An arginine, flanked by two prolines, sits in a long, basic loop of small ribosomal subunit protein bS18, our target. Facing it is a nanobody. Every structure and binding effect here comes from computer prediction, and none is measured.

Here is the target: MPPRKLDRKPQKPRPNPLDQAKITYIDYKDTDLLRKFISDRGKIRSRRVTRITAQQQRQVSRAIKNAREMALLPYVSK

And here is the starting nanobody: QVQLVESGGGLVQPGGSLRLSCAASGFTFKIYMINWVRQPPGKGLEWVSDISSTGNLKTYVDSVEGRFTIIRDNDKKMVYLQMTSLKTEDTAVYYCAKDDFDKDDFYFDHEGQGTQVTVSS

Predicted structure:
Amino acid sequence: MPPRKLDRKPQKPRPNPLDQAKITYIDYKDTDLLRKFISDRGKIRSRRVTRITAQQQRQVSRAIKNAREMALLPYVSK
Amino acid sequence: QVQLVESGGGLVQPGGSLRLSCAASGFTFKIYMINWVRQPPGKGLEWVSDISSTGNLKTYVDSVEGRFTIIRDNDKKMVYLQMTSLKTEDTAVYYCAKDDFDKDDFYFDHEGQGTQVTVSS
């Protein structure tokens, strides 16, 4: 059977990963957590991809920016 | 050149266990989230689980939480799905898929040919 490319999205959206993990505080020093929300080039991923609330996105974005300032995460590369 | 190859599927009775494997090549495996998705017979694609690049954050669809465990080995470029307490509704072709960081619409960029899991008494 030839390989099948699935150019389609799942029927149900992925669950909110912060809610499922019961994470309410976003620590800028927890870079392993923050890396779920940045791309391979260091960009903060959009909410459509991350599936977190607007409030959570603001918290995550602030934590990522703080981590960059403290040299714990890279800035966006080209 | 991106390749994802699933294996480990089979026929199993309800309550049984299987471990699926996904071998990855052709991309920088350790920086990408990896997903398991499945397609039950005659139905659309269902997302099952994902795992962060370091393995520290794992998420699952509600119907498999507590029964399935996603695992990655970045040195071997492998992802696994340990399935236990299997039910007939878990019958599907299972695919592993690399996330597409640049798309907002949840289309998976690449996935393998799949491995069939059949749960039947």

We number straight along each chain, without an antibody scheme, so our arginine is target R14. Binder D50 and D99 form salt bridges with it, N35 hydrogen-bonds to it, and W47 rests against it. The nanobody's second binding loop, CDR2, faces a target helix carrying D32 and K36, while CDR1 and CDR3 reach target D40. Swaps are always in the binder, and each mutant is compared with the best design so far, the parent sequence.

We begin with M33R in CDR1, plus F106D and Y107D in CDR3. Under these swaps, predicted binding is worse. In the parent, these residues lie against target K36, R14, and D7 and R8, respectively. The mutant cannot be placed reliably, so we can only suspect that arginine repels K36, or that the aromatic rings are missed.

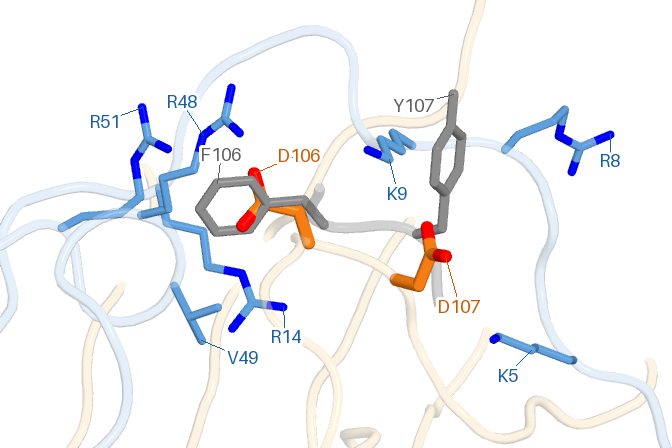
F106D and Y107D near target R8 and R14, with old side chains gray, new ones orange and target residues blue. In every panel, a dashed line is a polar contact in that particular model; the description keeps to bonds found in a majority of the models.

The mutant with T54E, F106P and F108L is expected to bind about as avidly as the parent sequence, which we keep. E54 gains a backbone hydrogen bond to target D32 but puts two negative charges together. Proline gives up most of the contact with target R14, and position 108 moves from target P10 to L6. Gains and losses may cancel.

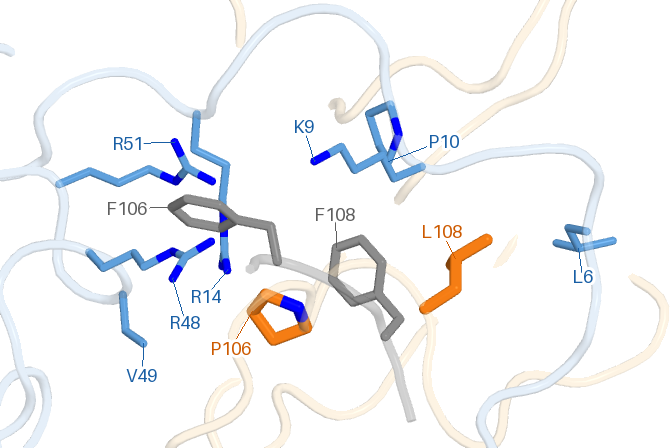
F108L and F106P near target L6, P10 and R14.

Placing I31K in CDR1, with S52T and T54Q in CDR2, is predicted to favor binding. Where isoleucine only grazes target D40, lysine forms a salt bridge. T52, replacing a serine with no steady partner, hydrogen-bonds to target D32 and leans on K36. Q54 makes a backbone hydrogen bond to D32, as glutamate does, without the like charge. Any of these could help, and all three enter the parent sequence.

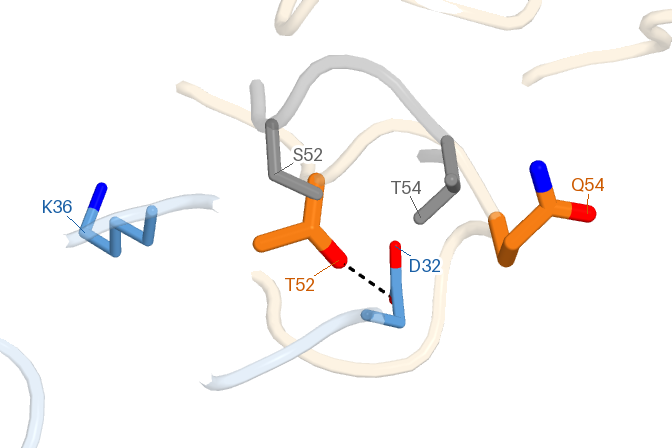
T54Q and S52T beside target D32 and K36.

Now consider D104R, D105P and F108Y, all in CDR3. Computed binding is worse. Y108 finds target L6, P10 and R14, where this parent's phenylalanine has no steady contact, and P105 meets target V49. But the aspartates' salt bridges to target R48 and K9 disappear, along with CDR2 hydrogen bonds to D32, and those losses plausibly outweigh the gains.

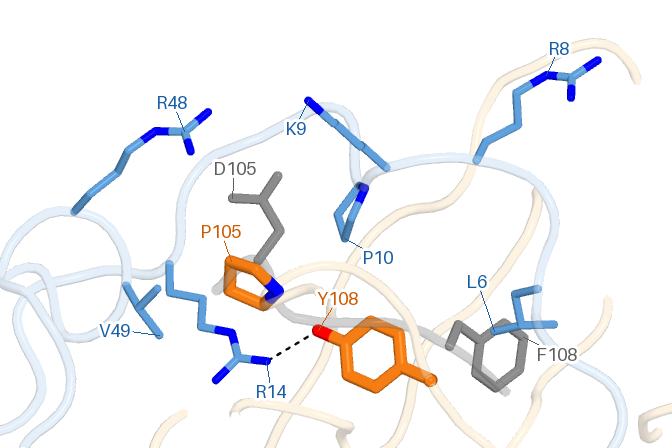
F108Y and D105P near target L6, K9, P10, R14 and V49.

With Y32L, D50E and F108E, the nanobody is expected to bind less avidly than the parent sequence. Binder Y32 hydrogen-bonds to target D40, which leucine's side chain cannot do. D50 bridges target R14 and K36, and glutamate, though equally charged, may be too long for that space. Without a dependable model of the mutant, this remains conjecture.

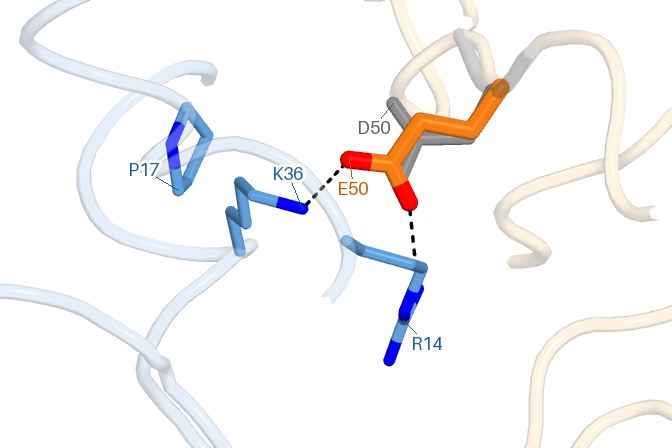
D50E among target R14, P17 and K36.

The combination G55F, N56Y and D104W disfavors binding in the prediction. Binder G55 and N56 sit by target D32, the asparagine hydrogen-bonding to it, while D104 pairs with target R48. Large rings might crowd the CDR2 turn, and tryptophan cannot keep a salt bridge, though where the new side chains land is uncertain.

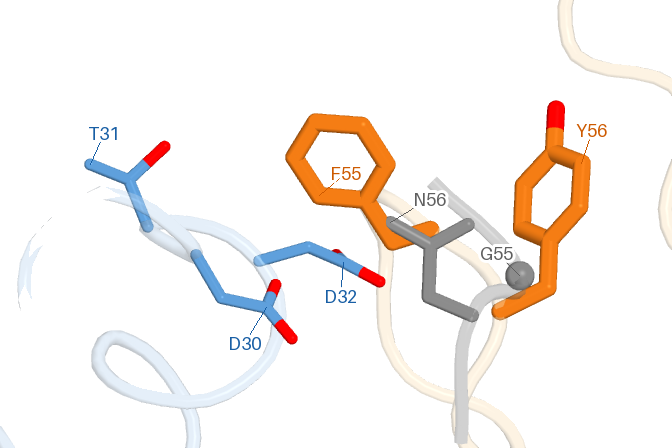
G55F and N56Y, overlaid on the parent's pose, near target D30, T31 and D32.

Under M33R, T52S and D105S, predicted binding is far worse. Both M33 and T52 touch target K36 in the parent, and D105 pairs with target K9. No trustworthy arrangement emerges for the mutant. Adding a positive charge beside one lysine while removing the acid beside another could be costly, but we cannot separate the effects.

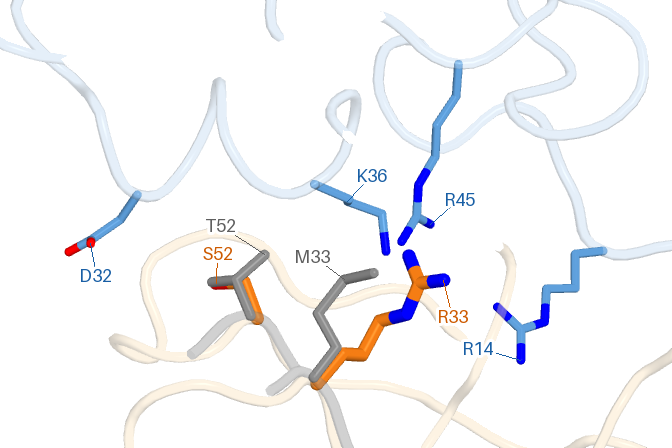
M33R and T52S near target D32 and K36.

Next come S53G, T59N and D104F, and this mutant is expected to bind more avidly than the parent sequence. T59, at the end of CDR2, simply rests on target P17. Asparagine, whose amide both donates and accepts hydrogen bonds, adds bonds to the P17 backbone and to target Q20 and K36. Glycine loses the serine's side-chain bond to target D32, and position 104 trades target R48 for nonpolar V49. N59 is an attractive explanation, but the whole binder also shifts. We carry all three forward.

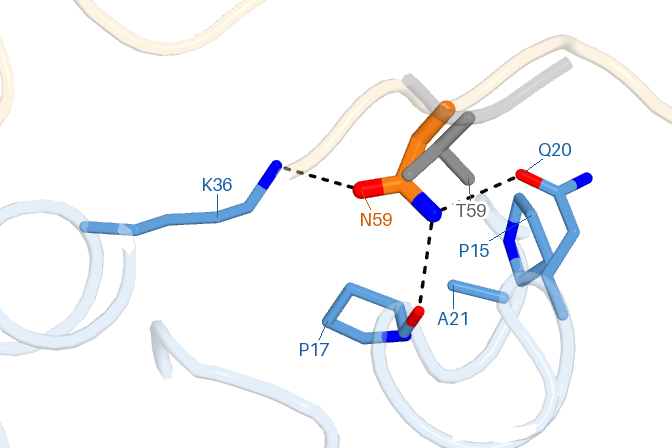
T59N beside target P17, Q20 and K36.

Together, L57I, D102S and Y107E are predicted to work against binding. Branched isoleucine contacts target L33 instead of K36. Position 102 loses its hydrogen bond to the backbone of target D40, and position 107 lets go of target K5, despite glutamate's complementary charge. The binder shifts, and the lost CDR3 contacts may explain the decline.

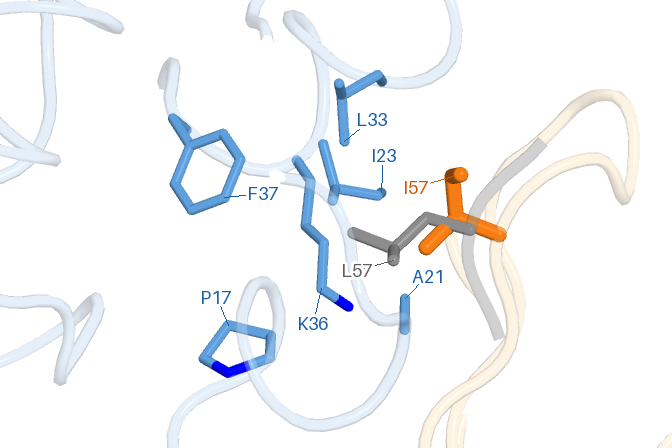
L57I near target L33, K36 and F37.

With M33S, Q54K and G55L, modelled binding is far worse. The parent holds target K36 with M33, and target D32 with the backbone of Q54 and G55. Serine offers much less packing surface, and leucine may resist a turn that glycine adopts easily. The mutant's structure is too uncertain to check either idea.

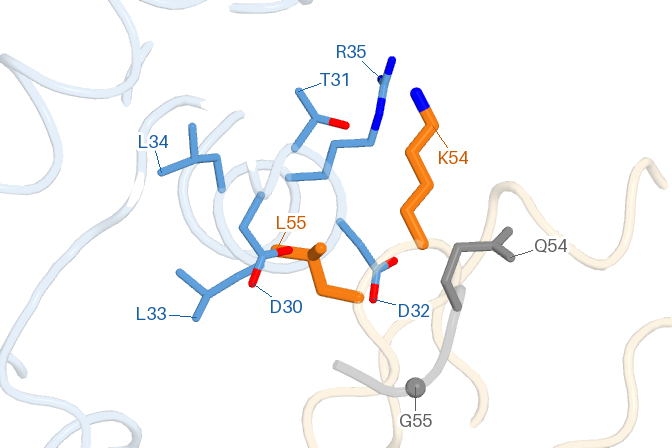
Q54K and G55L, overlaid on the parent's pose, near target D30, D32 and R35.

The nanobody carrying T52K, F101D and H110Y is expected to bind far less avidly than the parent sequence. The original residues meet target D32, R45 and R4, respectively. Lysine near D32 and aspartate near R45 look complementary, yet the complex has no reliable predicted geometry. Perhaps a long lysine cannot fit where a small hydroxyl side chain sits.

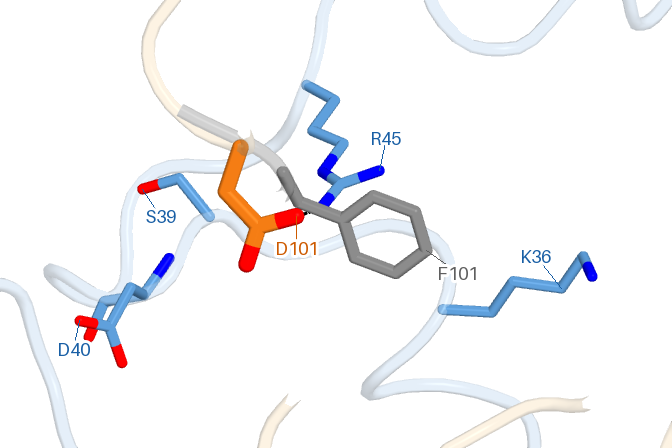
F101D near target K36, S39, D40 and R45.

Introducing F29D, G53S and F104D favors predicted binding. Serine restores its side-chain hydrogen bond to target D32. D104 leaves target V49 and only brushes K9, while position 29 has no steady target contact before or after, so direct contacts say little for either aspartate. The binder resettles, with its N35 bonding to target R14 and its K31 lying against the like-charged target R35. This becomes the parent sequence, with no single swap earning the credit.

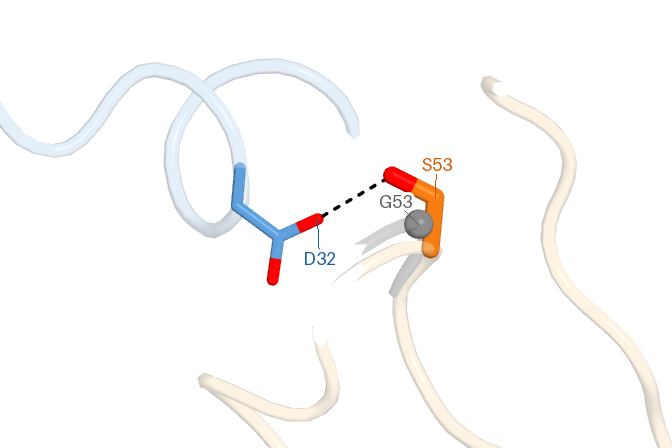
G53S beside target D32.

Under T52K, L57H and D102N, computed binding is far worse. D102 now hydrogen-bonds along target S39, D40 and R41 and forms a salt bridge with R41, which neutral asparagine cannot retain. L57 lies against target K36, and T52 bonds to D32. We have no credible placement for the mutant, though lysine at 52 is again a suspect.

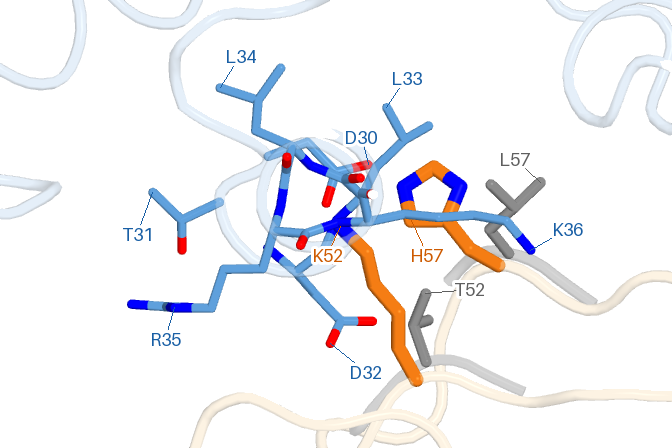
L57H and T52K, overlaid on the parent's pose, near target D32, L33 and K36.

The mutant with T52S, N59T and F101G should, by prediction, bind about as avidly as the parent sequence. Serine keeps the bond to target D32, but threonine drops the hydrogen bonds of N59, and glycine surrenders the ring's packing against target K36, S39 and R45. New salt bridges, from binder K98 to target D40 and binder D99 to target R45, may compensate. The parent stays.

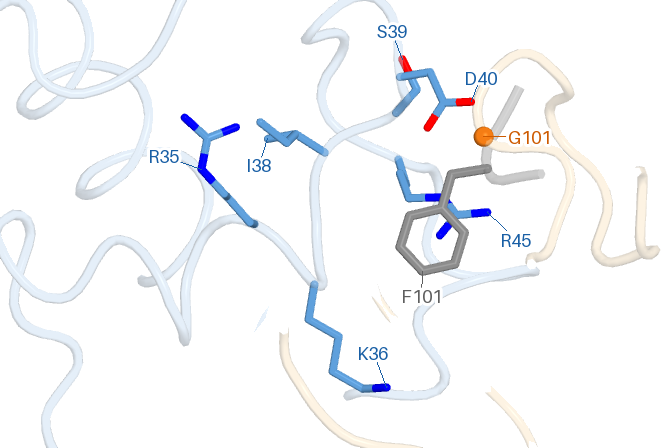
F101G near target K36, S39, D40 and R45.

Swapping in K58M, D102R and F106E is predicted to disfavor binding. Position 58 hardly reaches target Q20 either way. R102 loses the aspartate's network around target R41, possibly through charge repulsion. E106 finds a salt bridge with target R51, but abandons P10, P13 and R14, whose flat rings and guanidinium group are natural partners for phenylalanine.

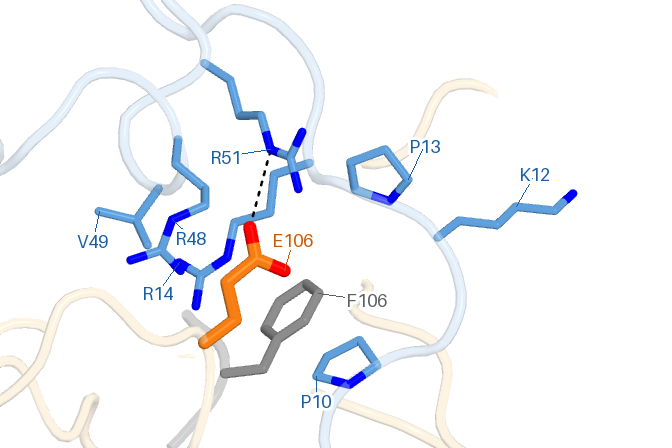
F106E near target P10, P13, R14 and R51.

Take N35S, S53R and F101Y. Here modelled binding is far worse. The shorter S35 loses the hydrogen bond to target R14. R53 makes a salt bridge with target D32, at the price of the serine's backbone and side-chain hydrogen bonds. Y101 holds target R45 but leaves K36, S39 and D40. The new charge pair apparently cannot cover these losses.

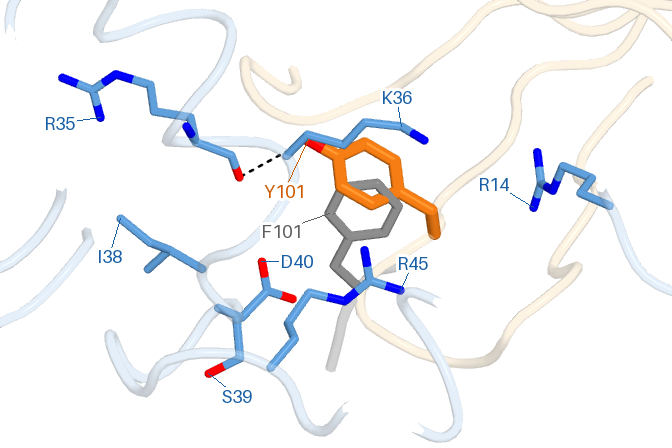
F101Y near target K36, S39, D40 and R45.

With Q54T, L57S and Y107E, we expect far less avid binding than with the parent sequence. T54 adds a hydrogen bond to target D32, S57 replaces packing against target K36 with a hydrogen bond, and position 107 moves from target K5 to K9. Elsewhere, bonds to target R14, D30 and D32 vanish. Lost nonpolar surface may matter, but the contacts do not readily explain so large a drop.

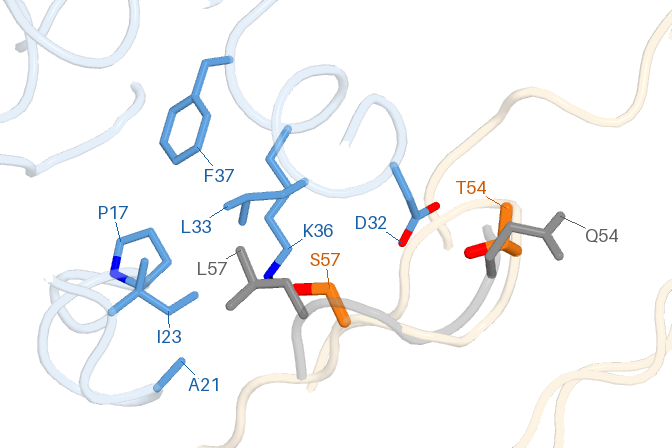
L57S and Q54T near target D32, L33 and K36.

The set M33F, N35D and D105F is computed to disfavor binding. F33 keeps target K36 and adds R35, and D35 turns a hydrogen bond with target R14 into a salt bridge. Meanwhile, position 105 gives up its own salt bridge to R14 and moves to target K5 and D7, and binder N59 loses its bond to target K36. Rearranging CDR3 may cost more than the other swaps return.

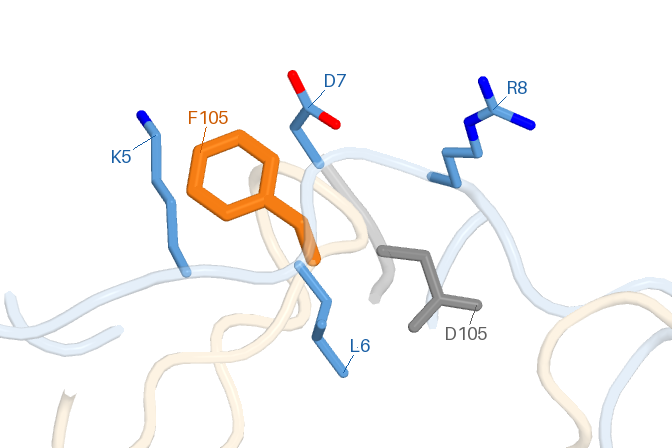
D105F near target K5 and D7, with the parent overlaid on the mutant's pose.

The best design of the series is therefore the parent sequence formed by F29D, G53S and F104D: QVQLVESGGGLVQPGGSLRLSCAASGFTDKKYMINWVRQPPGKGLEWVSDITSQGNLKNYVDSVEGRFTIIRDNDKKMVYLQMTSLKTEDTAVYYCAKDDFDKDDFYFDHEGQGTQVTVSS

It differs from the start by F29D, I31K, S52T, T54Q and T59N, since positions 53 and 104 return to their starting residues. Its predicted binding is far better than the start's, and its interface is modelled with confidence.

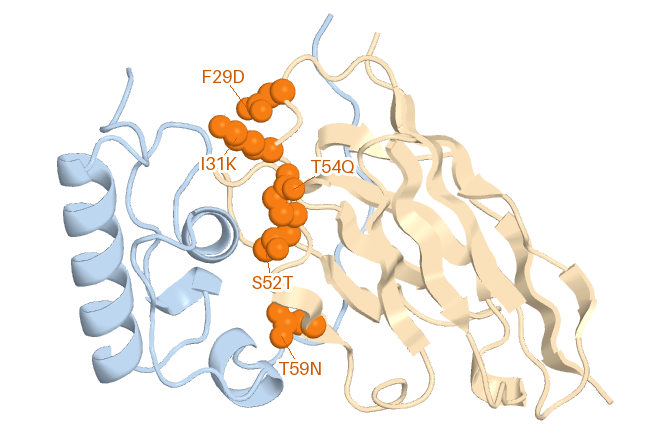
The whole final complex, target pale blue and binder pale orange, with side chains that differ from the start as orange spheres.

So what does this target want? With the caution that these swaps all come in groups, the predictions favor a CDR2 turn that surrounds target D32 with hydrogen bonds: a small hydroxyl side chain at binder 52, serine at 53, and the backbones of Q54, G55 and N56. They favor acids at binder 50, 99 and 105 around target R14, supported by N35, and an aspartate at 102 for target R41. Nonpolar surface belongs alongside those charges, with binder M33 and L57 against target K36, and L45, W47 and F106 along the target's proline-rich loop. Binder N59 and F101 make extensive contacts, yet appear replaceable in at least one combination.

The predictions argue against lysine at binder 52, bulk at 55, acids at 107, and replacing M33 or D105. Above all, they favor charges that fit the local shape, because simply offering this basic target another acid is no guarantee of better predicted binding.